Target, the copper chaperone PCu(A)C from Halieaceae: MFRRFLSALAAALVSVAVPAADEPDISGESGIAIESAWVRALPPTVKNTAAYLAVTNNSESAQAVVAARSDVAAKVEIHTTVHQDGMVRMQQLPGVALAQGETVAFAPGGTHLMLLGLAYPLVPGDEVELCLVFATGSEACTTAQVRRDEGGGHQHH

Starting design, a 79-residue minibinder: GREISDEDFEELKELLKRLLPELKDMIDEIEDSLLFSIFAGGRYIDDDEVFREAFGFDLTDEQIRELREFLKEKVRPVQ

Predicted complex (target, then binder):
């Protein structure tokens, strides 16, 4: 019986393959589009990095990103940084609202996904999965490219 | 949240480049938001052993203490 084997094997794999084994994979939350996802490659001694993407809410209701995850990181946090009044300020956000029809950019210099405790060094050309978790409990996942900067073949060097 | 003045953040960058010359290109090229999150992310500031483990660099104990004390002095909680 595959349910019995899933229970035994899922106990060993649950910490690795978060809910792929014991609930339906609801990838691509209806009406959510994620584009241009990438993760910054940093020197291998640096165990934390950032991911960037654009997310659009094409659904019929307001949404909120309340968490994120990736198998390559122990934890993913939503951070925002602003320069204001001669200060650099950083805070972790509990969530990011998406009004109907809104696109929100997680971009260098602003709000970003902080990947904490990388399991292994990420090198340019790698691909990693990122999943956004919404206040409804659903997820939307995308493949992110690992690269040194936001554009291949950038012009300002 | 955490904050640092623009002037002290520039001083942090120069300190990092002196202590960690192999990271000079990274420090000059990445966005301020990520650099701040990496080096001033809070959980490393309170303990020299956690700080050394997190960065894994060939720094002396005194160099690690110098960087950690800088961060503790200049990086403030947002009220």

The binder's first strand pairs with the target strand bearing Val88, Arg89 and Met90. Its third helix lies across target His79, His112 and Met114, while nearby segments meet target Arg40 and the loop around Pro43. All structures and binding outcomes here are computed from modelled complexes, not measured. Every mutation is in the binder.

## Mutant 1

Leucine 23 to phenylalanine, aspartate 32 to glutamate, serine 37 to aspartate and phenylalanine 57 to leucine are together predicted to be neutral for binding. Asp37 keeps serine's hydrogen bonds to target His79 and His112 and adds packing, while Glu32 hydrogen-bonds to target His83. Binder residues 23 and 26 lose target Val46, perhaps offsetting these gains. The starting design stays.

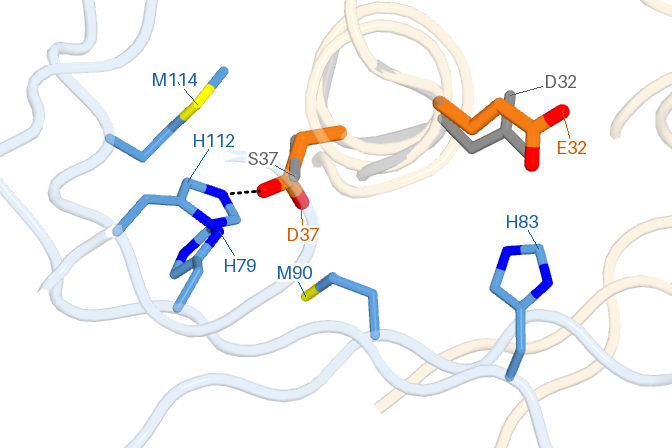
Serine 37 to aspartate and aspartate 32 to glutamate, old side chains gray and new orange, with target His79, His83 and His112 in blue. Only one of the repeated predictions is pictured each time, with dashes for its possible hydrogen bonds; the discussion ignores those that don't recur across predictions.

## Mutant 2

For serine 33 to threonine with serine 37 to aspartate, the predicted change in binding is an increase. Asp37 again bonds to both histidines and nestles against target Thr81, Met90 and Met114. A carboxylate may be a better partner than a hydroxyl for these histidines, though neither mutation is tested alone. Thr33 keeps target Thr81 but loses a hydrogen bond to target Gly109. Both mutations are carried forward.

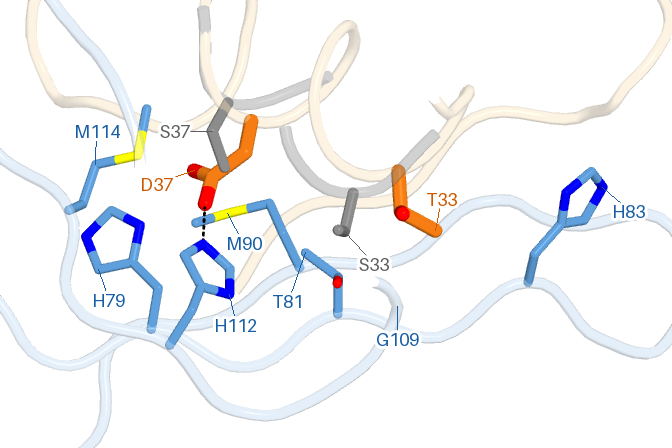
Serine 37 to aspartate and serine 33 to threonine, near target His79, Thr81, Gly109 and His112.

## Mutant 3

With phenylalanine 9 to methionine, isoleucine 38 to leucine and isoleucine 64 to valine, predicted binding improves. Residue 38 trades target Met114 for Leu42 and Asn48, and leucine generally suits a helix better. Residue 9 loses target Val88 and residue 64 remains outside the interface, so the source of the gain is uncertain. All three are kept.

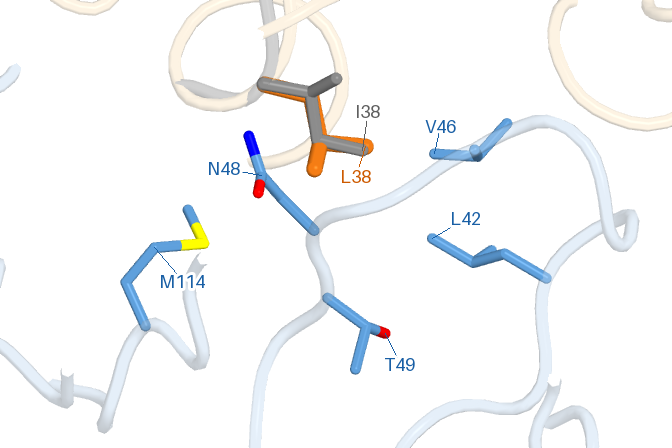
Isoleucine 38 to leucine, near target Leu42, Asn48 and Met114.

## Mutant 4

Leucine 34 to glycine with aspartate 37 to valine leaves a much weaker binder in prediction. Gly34 has no side chain to rest on target Arg40. Val37 touches target Thr49, Ala50 and Met114 but cannot hydrogen-bond to the histidines. Either loss could be responsible, and the mutant is dropped.

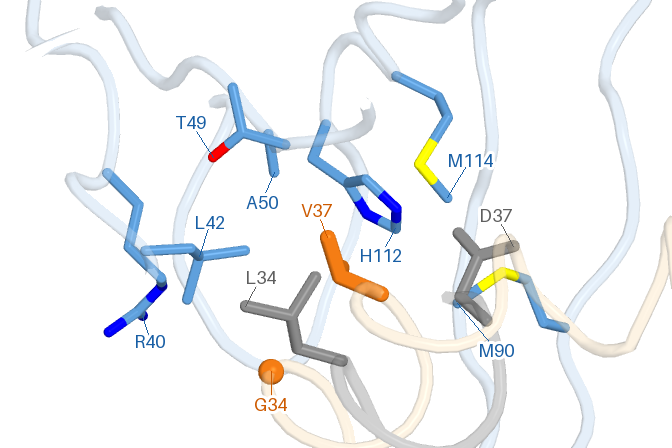
Aspartate 37 to valine and leucine 34 to glycine, near target Arg40, His112 and Met114.

## Mutant 5

After arginine 2 to lysine, leucine 38 to phenylalanine, arginine 43 to asparagine and alanine 54 to asparagine, computed affinity seems about the same. Lys2 preserves the backbone bond to target Met90. Phe38 additionally reaches target Thr49 and Met114, suggesting room for a ring, while Asn43 forfeits a salt bridge to target Glu77 but escapes the like charge of target Lys75. None is kept.

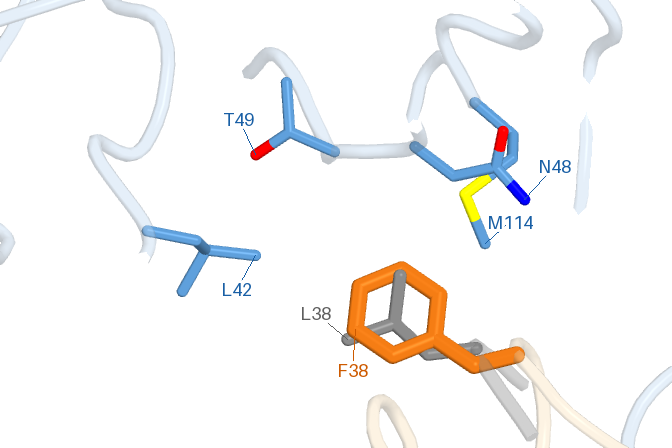
Leucine 38 to phenylalanine, near target Leu42, Asn48, Thr49 and Met114.

## Mutant 6

Applied to the best design so far, arginine 2 to histidine, glutamate 3 to serine, glutamate 22 to serine and glutamate 29 to aspartate are binding-neutral in the model. His2 maintains the pairing with target Met90. Ser3 gives up the salt bridge to target Arg89, which therefore appears dispensable here. The design stays as it is.

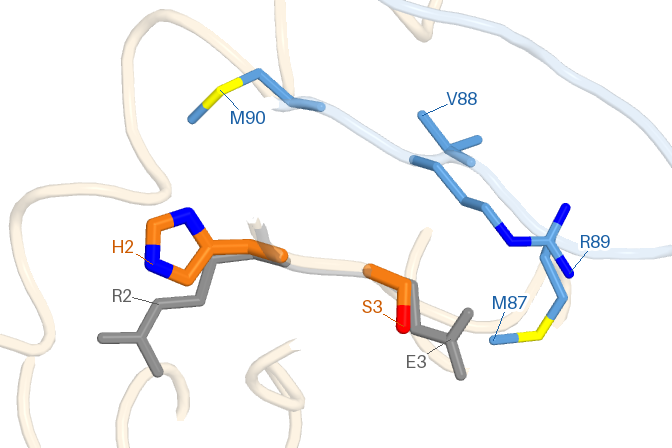
Arginine 2 to histidine and glutamate 3 to serine, along target Met87 to Met90.

## Mutant 7

Aspartate 6 to asparagine, leucine 23 to glutamate and aspartate 37 to tyrosine are predicted to destabilize binding greatly. The binder shifts, and Tyr37, probably too bulky for the histidine site, lies against target Asn48 instead. Asn6 loses the hydrogen bond to target His83, and Glu23 loses target Val46. All are discarded.

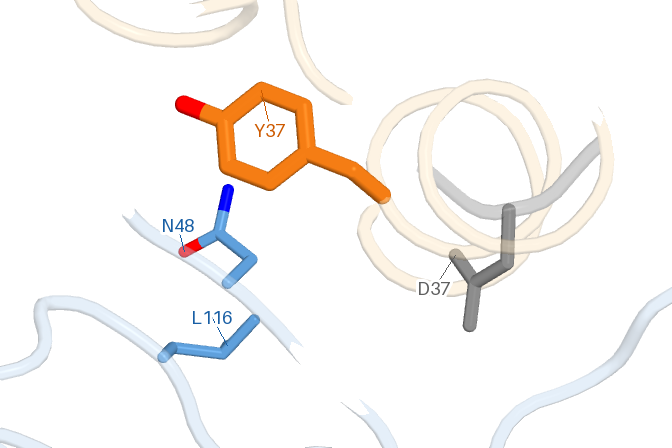
Aspartate 37 to tyrosine near target Asn48 and Leu116, with the old binder overlaid on the new pose.

## Mutant 8

For isoleucine 4 to tryptophan, isoleucine 30 to tryptophan and phenylalanine 36 to glutamine, the computed result is a large decrease in binding. The mutant cannot be placed reliably, so its contacts are unknown. Removing the ring that covers target Val88, Arg89 and Met90 may hurt, as may adding two bulky tryptophans. None is retained.

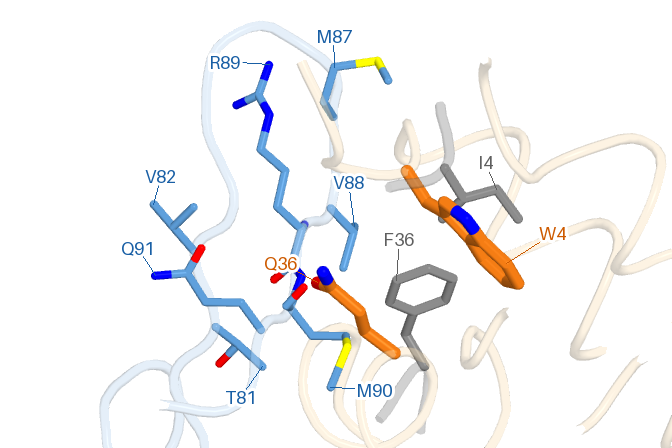
Phenylalanine 36 to glutamine and isoleucine 4 to tryptophan, overlaid on the earlier pose near target Val88 to Met90.

## Mutant 9

With isoleucine 30 to leucine and aspartate 37 to methionine, predicted binding weakens sharply. Leu30 meets target Leu42, but Met37 finds no lasting partner, and the binder moves, breaking the backbone bond from its Arg2 to target Met90. Losing the histidine bonds is again a plausible cause. Both are dropped.

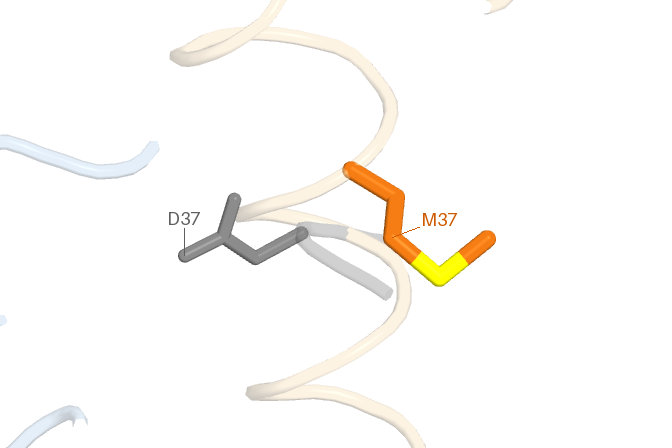
Aspartate 37 to methionine, with the old binder overlaid on the new pose.

## Mutant 10

Glutamate 3 to aspartate, serine 5 to phenylalanine, glutamate 29 to leucine and glutamate 31 to arginine are expected to leave a far weaker binder. No trustworthy arrangement of the complex emerges. Arg31 replaces the salt-bridge partner of target Arg40 with a like charge, which may repel it. The mutant is set aside.

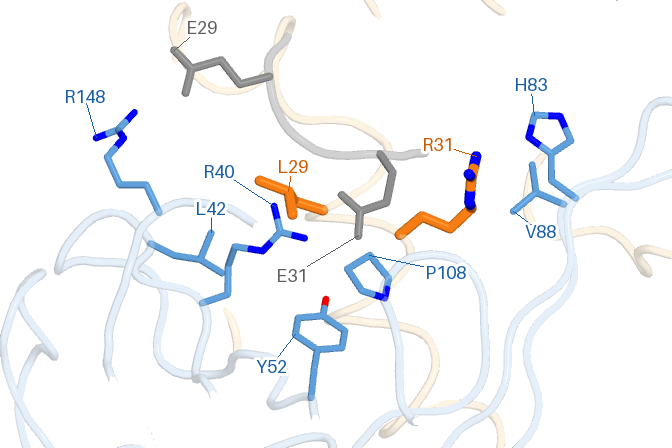
Glutamate 29 to leucine and glutamate 31 to arginine, overlaid on the earlier pose near target Arg40 and Arg148.

## Mutant 11

After phenylalanine 55 to valine and phenylalanine 57 to isoleucine, modelled affinity appears higher than that of the best design so far. Ile57 rests on target Val46, whereas the ring it replaces has no stable contact, and Val55 only grazes target Asn48. Smaller hydrophobic side chains may fit this target loop more closely. Both are carried forward.

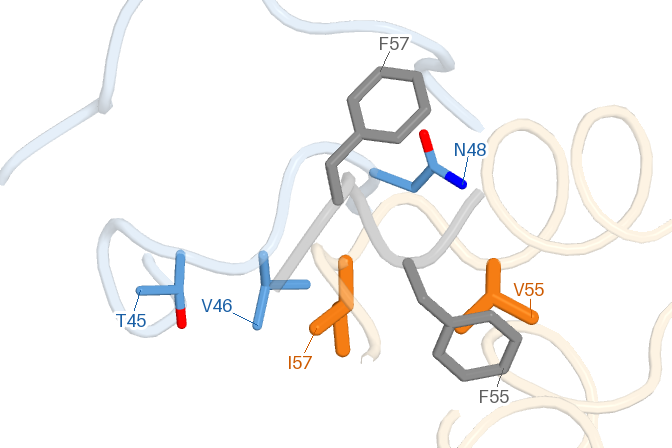
Phenylalanine 57 to isoleucine and phenylalanine 55 to valine near target Thr45, Val46 and Asn48, with the old binder overlaid on the new pose.

## Mutant 12

Applied together, arginine 2 to histidine, glutamate 31 to tyrosine, leucine 34 to phenylalanine and phenylalanine 36 to leucine strongly disfavor predicted binding. The binder shifts, and its residues 31 and 34 both lose target Arg40. Leu36 leaves target Val88 and Arg89 for His79 and His112. Since His2 is tolerated in mutant 6, the other three are likelier causes. None is kept.

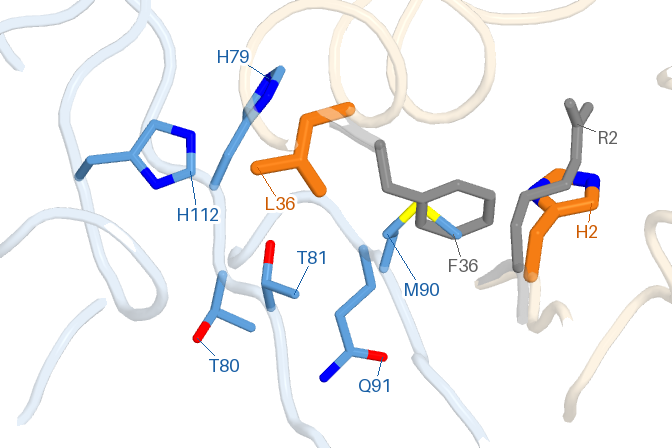
Phenylalanine 36 to leucine and arginine 2 to histidine near target His79, Met90 and His112, with the old binder overlaid on the new pose.

## Mutant 13

Isoleucine 27 to valine with valine 78 to leucine is computed to be neutral for binding. The longer Leu78 reaches target Arg89 without evident benefit, and residue 27 stays clear of the target. The pair is not adopted.

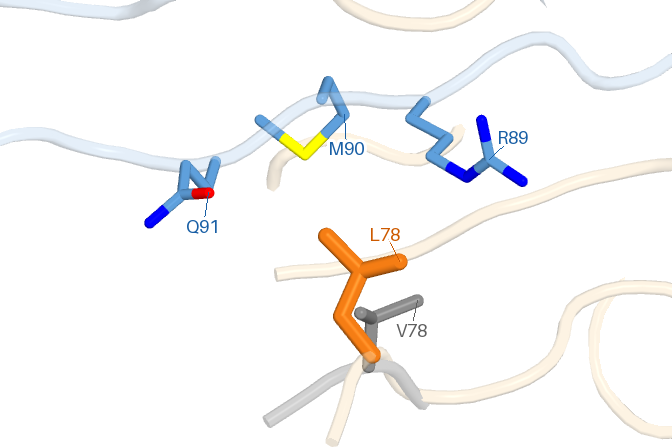
Valine 78 to leucine, near target Arg89 to Gln91.

## Mutant 14

For arginine 2 to tyrosine, aspartate 8 to asparagine, aspartate 46 to glutamate and valine 78 to leucine, the prediction is an increase in binding. Tyr2 keeps the backbone bond and packing with target Met90, and aromatic rings often pair well with methionine. Leu78 now touches target Gln91 as well as Arg89, while Asn8 and Glu46 make no lasting contact. Better coverage of this target strand may explain the gain, though no single mutation can be credited. All four are kept.

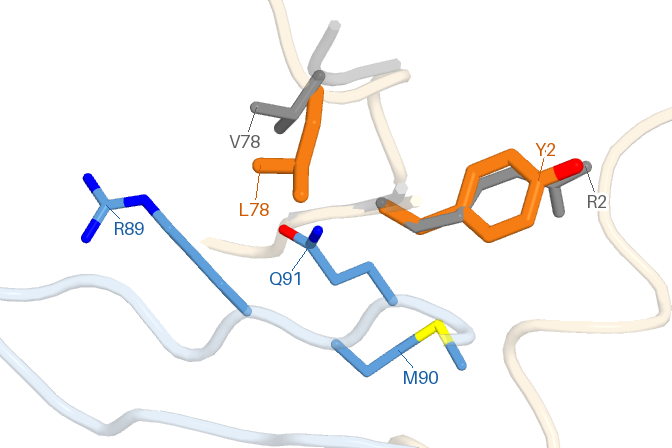
Arginine 2 to tyrosine and valine 78 to leucine, near target Arg89 to Gln91.

## Mutant 15

With glycine 1 to methionine, glutamate 3 to aspartate, isoleucine 4 to leucine and leucine 38 to glycine, modelled binding weakens. Met1 reaches target Gln91 and Asp3 preserves the salt bridge, but Leu4 holds target Val88 only through the backbone. Gly38 loses target Asn48 and may loosen its helix. The mutant is dropped.

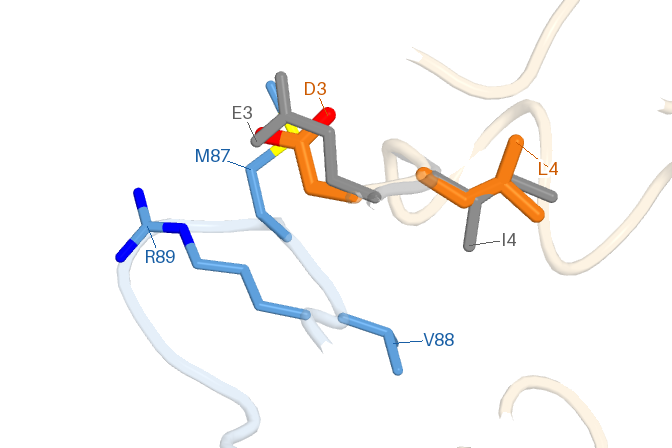
Glutamate 3 to aspartate and isoleucine 4 to leucine, along target Met87 to Arg89.

## Mutant 16

Glutamate 31 to arginine with leucine 38 to proline leaves a binder predicted to be far weaker. It shifts position, losing the salt bridge to target Arg40 and the contact with target Asn48. Charge reversal and a proline-distorted helix are both plausible causes. Neither mutation is kept.

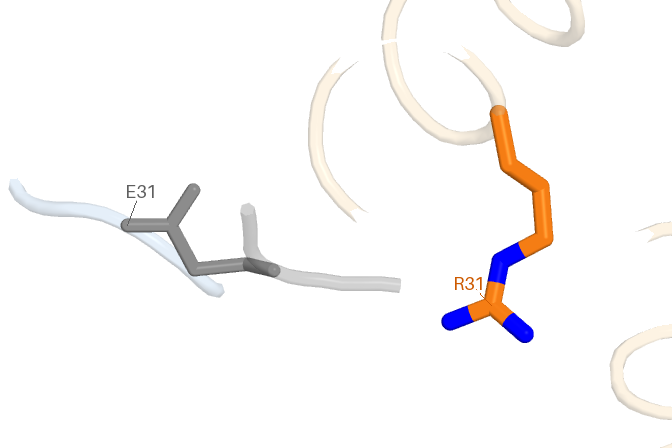
Glutamate 31 to arginine, with the old binder overlaid on the new pose.

## What the target wants

The best design overall combines mutants 2, 3, 11 and 14. Its interface is confidently modelled, and its predicted binding is far better than the starting design's.

Final sequence: GYEISDENMEELKELLKRLLPELKDMIDEIEDTLLFDLFAGGRYIEDDEVFREAVGIDLTDEQVRELREFLKEKVRPLQ

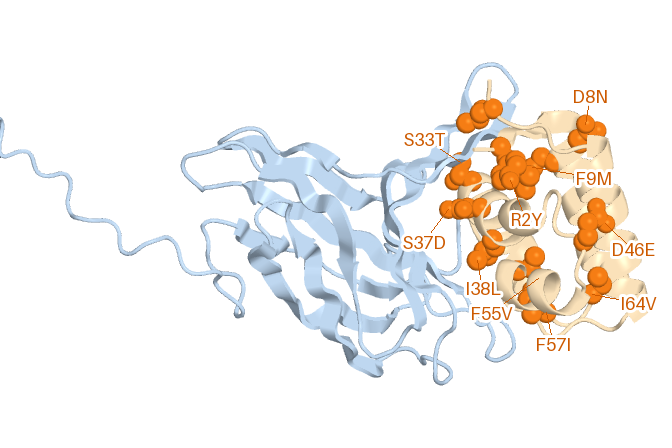
The final complex, target pale blue and binder pale orange, with side chains changed from the start as orange spheres.

The predictions favor a small hydrogen-bonding residue at binder position 37, aspartate in the best design, facing target His79 and His112. They favor binder Glu31 and Leu34 against target Arg40, and binder Phe36 over target Val88 to Met90. Binder residues 2, 4 and 6 hold that strand and its adjoining loop through backbone bonds, with varied side chains tolerated at position 2. Hydrophobic residues at binder positions 38, 57 and 78 complete the interface.

Because mutations come in groups, individual roles remain inferences. Even so, the predictions argue against hydrophobic or bulky residues at binder position 37, positive charge at 31, glycine or proline in the third helix, and giving up Leu34 or Phe36.